A tyrosine sits amid the helical surface of the ParE toxin that this nanobody addressed, with aliphatic and acidic side chains nearby. The target, from Prevotellaceae, is the toxin of a type II toxin-antitoxin system, parDE.

Target: MAKIIWHENVLILLDEHINYAYLEFGKSTALRWKTEIAAFEERVKLFPESYPPEELLANESVSYRRRHLMNRRFKLIHYYDEAADTVHVVDIWDVRMNPETLILRIK

Starting nanobody: QLQLVESGGGLVQAGGSMRLSCAASGSISRDLMGWHRQAPGKQRELVAAIRGGSTGYDDSVKGRFTISRDNTKNTVYLQMNSLKVEDTAVYYCARLFLWRPELNYWGQGTQVTVSS

Predicted structure:
């Protein structure tokens, strides 16, 4: 099974999104965040490259992939390092933000 | 290394009011802060939480309890009104990590006892 490395900025963003979900929408929405993240982890451990490529990053040397979260409001940006058998989770994108701003965060 | 110190607990008659304070050793202005309580024989439960201007409450305390904070004093408050015997518990201030609750920072707790 592949390892998963959550980059520190993503852990900070997850905490912020889950806190916001709890405060604005209550316990059940915060739980849905956690459930969707758990489902992502289970899938990439077995099938590291099973999610679709991220089109906005198609010109990058790394093959970035995305999993939609929370009714497609967010994208979980990741890539697979085959040599290390490791999935790196590098960002959470709010799809309502300017795409140019989001692309610059990866660079 | 964040330290949290609760104060304000004690004995109060049912129907009364009490205000708890939680002083933090550093800035909490961007953090999710909250109050948990643990009644005898029960699990610790989240009662109220605050981050910035947003607050959340457990259904059992809505309308009776108010969480607030003063960022200039690094202090979180819990105003408890219309207290009931079932509110009797040890109340804990916490810096919360809802995604990673094992990382929560806890105060020592303060006893609140509501007598009939």
């Amino acid at each position: 099974m592949a390892k998963i490395i959550w980059h520190e900025n993503v852990l900070i963003l997850l905490d912020e999104h889950i806190n916001y979900a709890y405060l604005e929408f209550g316990k059940s929405t915060a739980l849905r965040w956690k459930t969707e993240i758990a489902a992502f982890e289970e899938r990439v451990k077995l099938f590291p490259e099973s999610y679709p490529p991220e089109e906005l990053l198609a010109n990058e040397s790394v093959s970035y992939r995305r999993r939609h979260l929370m009714n497609r409001r967010f994208k979980l940006i990741h890539y697979y390092d085959e040599a290390a058998d490791t999935v790196h989770v590098v960002d959470i994108w709010d799809v309502r933000m300017n795409p140019e701003t989001l692309i610059l965060r990866i660079k | 290394q964040l330290q949290l110190v609760e104060s304000g607990g004690g004995l109060v008659q049912a129907g009364g009011s009490m205000r708890l304070s939680c002083a933090a050793s550093g800035s909490i202005s961007r953090d999710l802060m909250g109050w948990h309580r643990q009644a005898p024989g029960k699990q610790r439960e989240l009662v109220a939480a605050i981050r910035g201007g947003s607050t959340g409450y457990d259904d059992s305390v809505k309308g009776r309890f108010t969480i607030s904070r003063d960022n200039t004093k690094n202090t979180v408050y819990l105003q408890m009104n219309s207290l009931k015997v079932e509110d009797t518990a040890v109340y804990y201030c916490a810096r919360l990590f809802l995604w990673r609750p094992e990382l929560n920072y806890w105060g020592q707790g303060t006893q609140v006892t509501v007598s009939s």

Every structure and binding effect here was computed, not measured. Residues are numbered sequentially along each chain, rather than by an antibody scheme.

At the outset, the nanobody's framework Leu46 and CDR3 Leu98 rested against that tyrosine, target Tyr22. CDR3 Trp99 met target Leu14 and Ile18, while CDR1 Leu32 and CDR2 Ser54 shared target Leu23. Each variant was built on the best design so far, the working design, and compared with it.

## Variant 1: L32I, R51Y, T55S, F97V

Together, L32I, R51Y, T55S and F97V weakened predicted binding. Binder Leu32 had packed against target Asn19 and Leu23, whereas Arg51 and Thr55 in CDR2 and Phe97 in CDR3 had only brushed the toxin. The variant could not be placed reliably, leaving the cause unresolved.

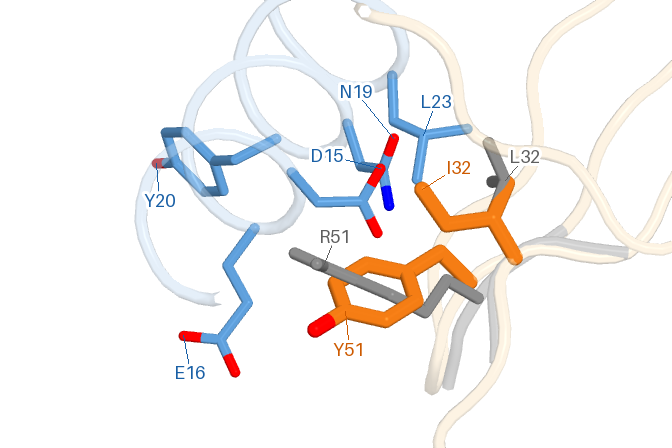
R51Y and L32I overlaid on the earlier pose near target Glu16, Asn19 and Leu23, with old side chains gray, new ones orange and target residues blue. Throughout, dashed lines are the polar contacts of just the one model drawn; the text follows the consensus of the predictions, so the two can differ.

## Variant 2: L32T

L32T made the nanobody less likely to bind, by the model. No dependable pose emerged, but threonine is shorter and more polar than leucine and probably covered target Asn19 and Leu23 less well.

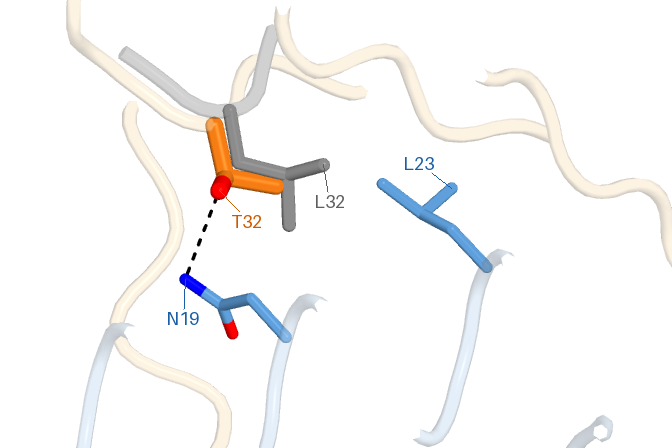
L32T beside target Asn19 and Leu23.

## Variant 3: L32V, G56W, L98H

With L32V, G56W and L98H, predicted binding was weaker. The swaps shortened the CDR1 contact, replaced a CDR2 glycine near target Leu23 with a bulky ring, and put a polar side chain where leucine had met target Tyr22. Any could have hurt, and the geometry was too uncertain to say which.

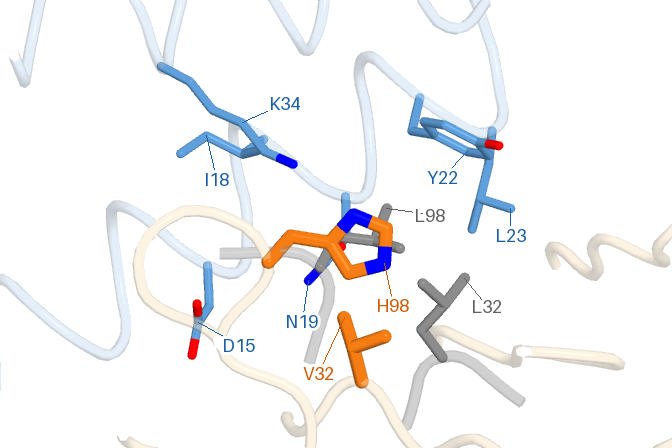
L98H and L32V among target Ile18, Asn19, Tyr22, Leu23 and Lys34.

## Variant 4: L32K

The L32K variant was less likely to bind, by the model. Its placement was uncertain, though a charged, flexible lysine would plausibly suit target Leu23 less well than leucine had.

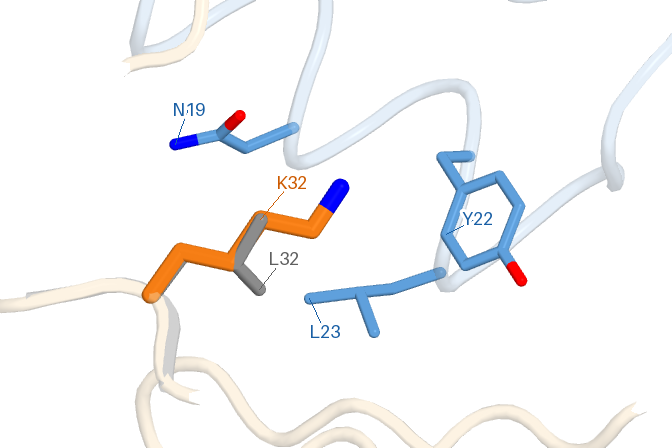
L32K overlaid on the earlier pose by target Asn19, Tyr22 and Leu23.

## Variant 5: R51M, S54I, G56M

R51M, S54I and G56M left predicted binding about the same. In CDR2, Met51 lay against target Glu16, Asn19 and Leu23, and Met56 reached target Tyr22. Binder Ile54 packed against target Tyr20, Leu23 and Glu24 but lost serine's hydrogen bond to that glutamate, while binder Arg30 gained a salt bridge to target Glu16. The added contacts brought no clear benefit, so the starting sequence stayed.

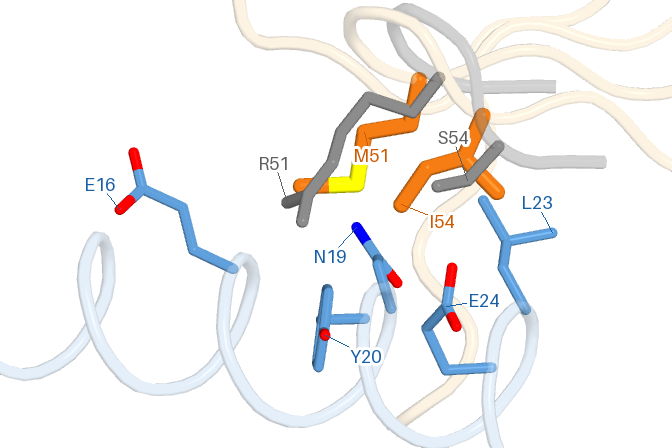
R51M and S54I with target Glu16, Asn19, Tyr20, Leu23 and Glu24.

## Variant 6: W99F

W99F made predicted binding far stronger. Where tryptophan had met target Leu14 and Ile18, phenylalanine also reached Leu11, Asp15 and Ile37. Next door in CDR3, Arg100 gained packing against target Leu11 and a salt bridge to Asp15. The smaller ring probably fitted this aliphatic patch better, letting the loop settle. This became the working design.

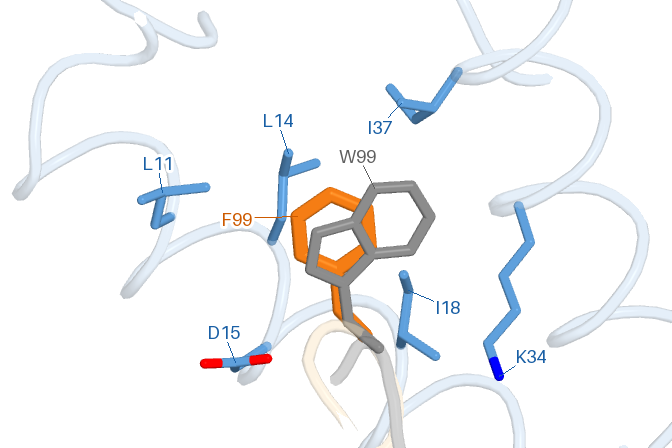
W99F among target Leu11, Leu14, Asp15, Ile18 and Ile37.

## Variant 7: F97L

After F97L, the nanobody was far less likely to bind, by the model. Binder Phe97 had only grazed target Asp15, and the variant had no trustworthy pose, so the contacts do not explain the drop.

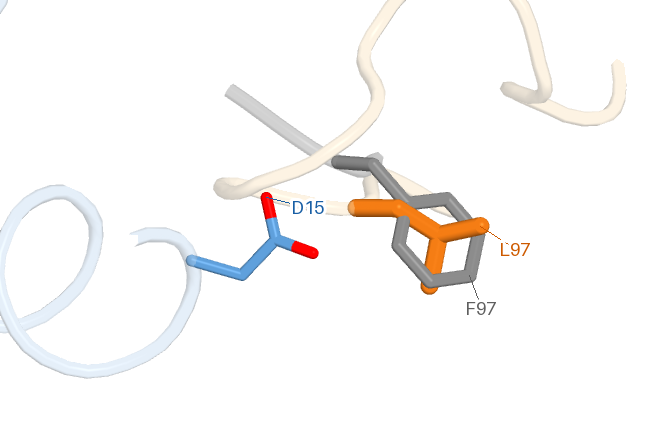
F97L overlaid on the earlier pose near target Asp15.

## Variant 8: R100N

Predicted binding was much weaker with R100N. The short, neutral asparagine lost the salt bridge to target Asp15 and scarcely reached Leu11, and binder Phe99 also lost its packing against that aspartate. Arginine apparently supplied both a complementary charge and a stalk long enough to pack.

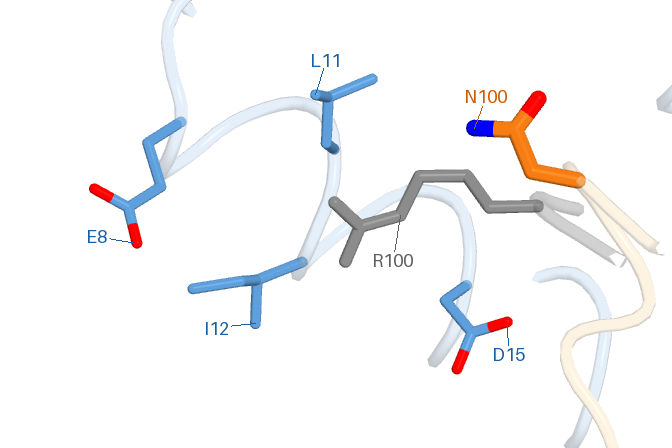
R100N with target Glu8, Leu11, Ile12 and Asp15.

## Variant 9: G56M, F97R, L98T, R100Y

Combining G56M, F97R, L98T and R100Y greatly weakened predicted binding. No convincing complex formed in the model. Tyrosine could not replace binder Arg100's salt bridge, and threonine offered less hydrocarbon than Leu98 had to target Ile18 and Tyr22, though the swaps' effects cannot be separated.

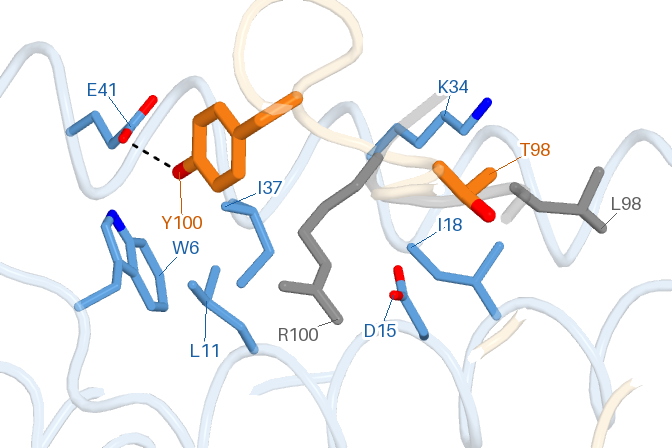
L98T and R100Y near target Leu11, Asp15, Ile18 and Lys34.

## Variant 10: L32F, S54R, T55Q, G56I

The variant carrying L32F, S54R, T55Q and G56I was much less likely to bind, by the model. All four binder positions had bordered target Leu23, and all grew. Crowding is plausible, but there was no reliable pose to confirm it.

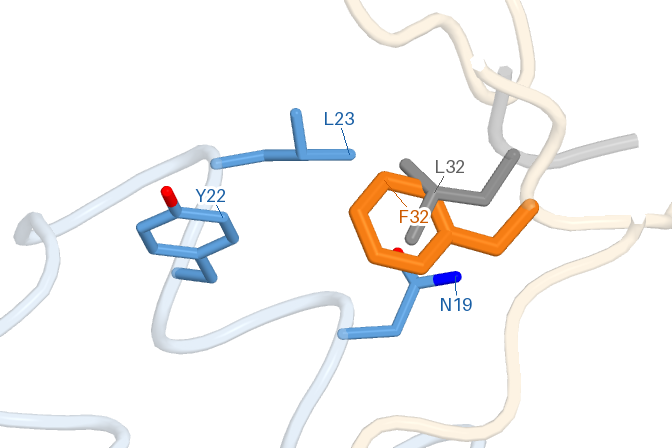
L32F beside target Asn19, Tyr22 and Leu23.

## Variant 11: Y57V

Y57V made little difference to predicted binding. Tyrosine and valine alike only skimmed target Tyr22, suggesting that this CDR2 side chain contributed little. The swap was not kept.

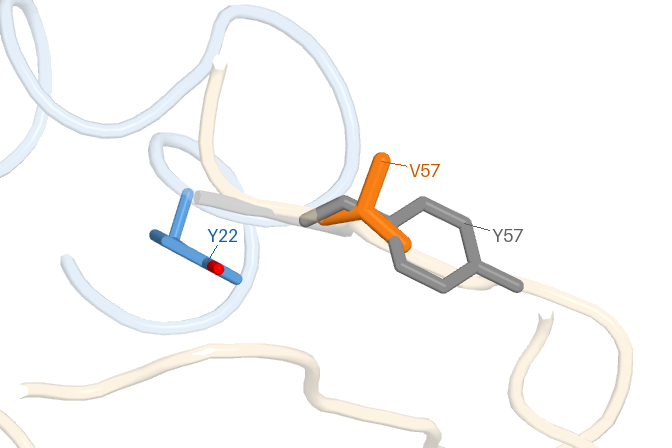
Y57V near target Tyr22.

## Variant 12: L32F, S54I, G56Y, F97I

Predicted binding fell sharply with L32F, S54I, G56Y and F97I. The first three added bulk around target Leu23, and the fourth put a beta-branched residue near target Asp15. Without a credible pose, no single swap can be blamed.

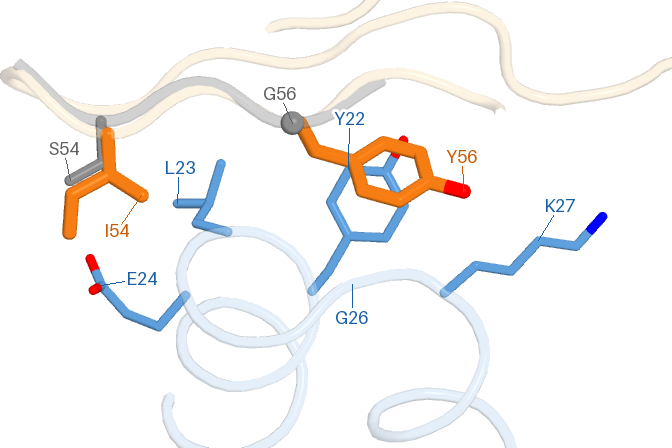
G56Y and S54I overlaid on the earlier pose by target Tyr22, Leu23, Glu24 and Lys27.

## Variant 13: R30K, L32F, R51K, L96I

Together, R30K, L32F, R51K and L96I strengthened predicted binding. Binder Phe32 kept leucine's contacts with target Asn19 and Leu23 and added Tyr22, as a broader ring might. The binder's Lys51 stayed peripheral, and Lys30 and Ile96 made no lasting contact. Target Asp15 gained packing from binder Phe97 and a backbone hydrogen bond with Phe99. The credit belongs to the set, which entered the working design.

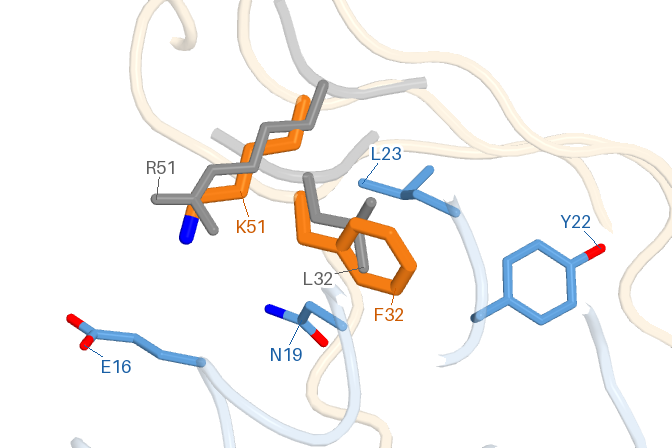
L32F and R51K with target Glu16, Asn19, Tyr22 and Leu23.

## Variant 14: D31N

With D31N, predicted binding was essentially unchanged. Neither residue at this CDR1 position held a steady contact with the toxin, and the working design stood.

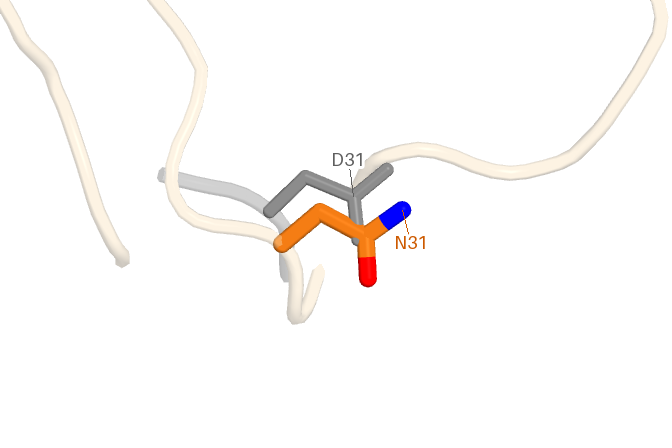
D31N, with no target residue close enough to draw.

## Variant 15: F97L

F97L, on the updated working design, weakened predicted binding. Leucine still packed against target Asp15, but its neighbours' contacts shifted. Binder Leu98 lost its packing with target Tyr22 and its backbone hydrogen bond to Lys34, instead packing against that lysine and bonding to target Asp15. Binder Arg100 picked up target Ile12. The exchange apparently cost more than it returned.

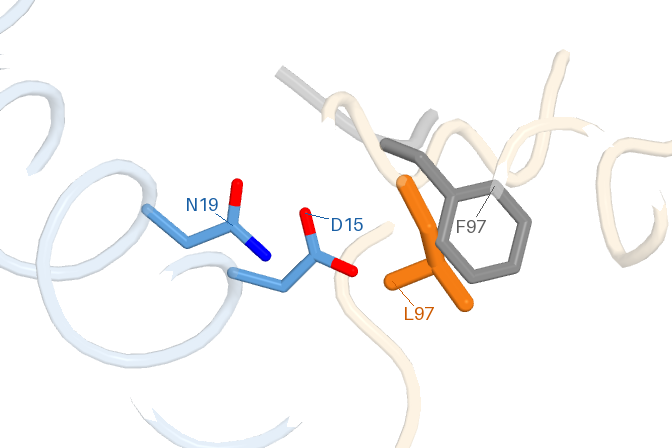
F97L beside target Asp15 and Asn19.

## Variant 16: D31N, S54R, F97L

D31N, S54R and F97L made the nanobody more likely to bind, by the model. Binder Arg54 kept serine's contact with target Leu23, added Tyr20 and formed a salt bridge to Glu24. Binder Asn31 remained free, and Leu97 lay against target Asp15. The binder's Ile96 and Leu98 gained backbone hydrogen bonds to target Asn19, while Phe99 lost its contacts with target Asp15.

Separately, D31N had been neutral and F97L unfavorable, which points to the arginine's reach and charge. S54R was never tried alone, however, so the swaps may have cooperated. All three were carried forward.

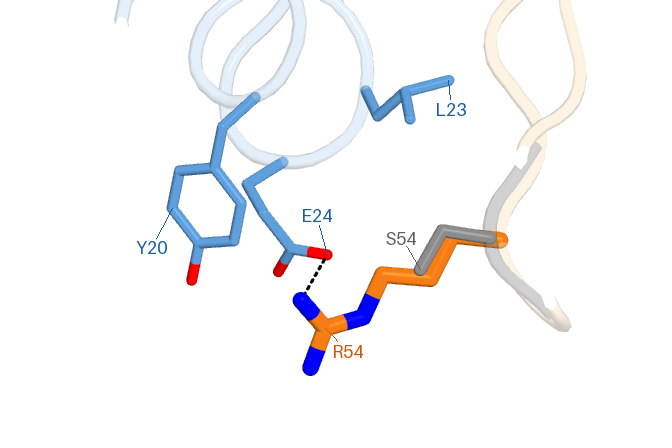
S54R with target Tyr20, Leu23 and Glu24.

## Variant 17: F32L, I96V, L98M, R100H

Far weaker predicted binding followed F32L, I96V, L98M and R100H. The first three positions had all contacted target Asn19, and a mostly neutral histidine would hardly reproduce arginine's salt bridge to target Asp15. With the pose unresolved, these remain suspicions.

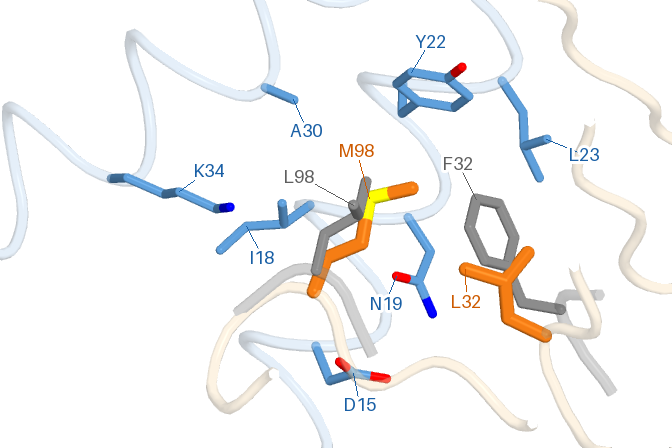
L98M and F32L among target Ile18, Asn19, Tyr22, Leu23 and Lys34.

## Variant 18: F32W, K51R, R100E

F32W, K51R and R100E left the nanobody far less likely to bind, by the model. It found no settled position. Glutamate probably repelled target Asp15, and tryptophan may have crowded target Asn19 and Leu23, while K51R restored a peripheral starting residue.

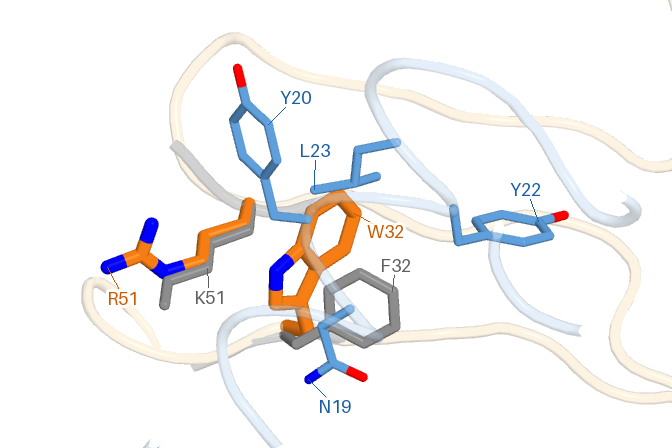
F32W and K51R overlaid on the earlier pose by target Asn19, Tyr20, Tyr22 and Leu23.

## The resulting design and its interface

Variant 16 was the best overall, carrying R30K, D31N, L32F, R51K, S54R, L96I, F97L and W99F. Its predicted binding was far stronger than the starting nanobody's, with moderate confidence in the modelled interface.

Final nanobody: QLQLVESGGGLVQAGGSMRLSCAASGSISKNFMGWHRQAPGKQRELVAAIKGGRTGYDDSVKGRFTISRDNTKNTVYLQMNSLKVEDTAVYYCARILLFRPELNYWGQGTQVTVSS

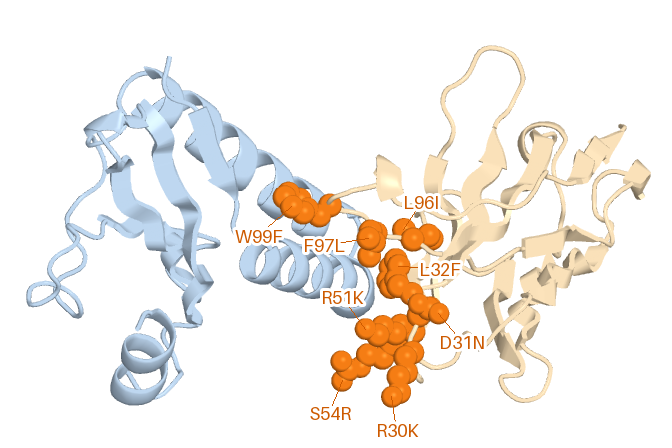
The whole final complex, with the target pale blue, the binder pale orange and side chains that differ from the start as orange spheres.

The predictions most clearly favored two CDR3 residues, each tested by a single swap: phenylalanine over tryptophan at 99, against target Leu11, Leu14, Ile18 and Ile37, and arginine at 100, paired with target Asp15. With less direct support, they favored leucine at binder 98 against target Ile18 and Tyr22, leucine or phenylalanine at binder 32 over target Asn19 and Leu23, and arginine at binder 54 reaching target Glu24. Binder Leu46, Ala49 and Asp58 completed the setting around target Tyr22.

The predictions argued against polar or charged residues at binder 32 and against giving up Arg100. Enlarging Gly56 never featured in an improvement, though it was never tested alone. Binder position 97 called for particular care, since leucine there weakened predicted binding by itself and was accommodated only alongside other swaps.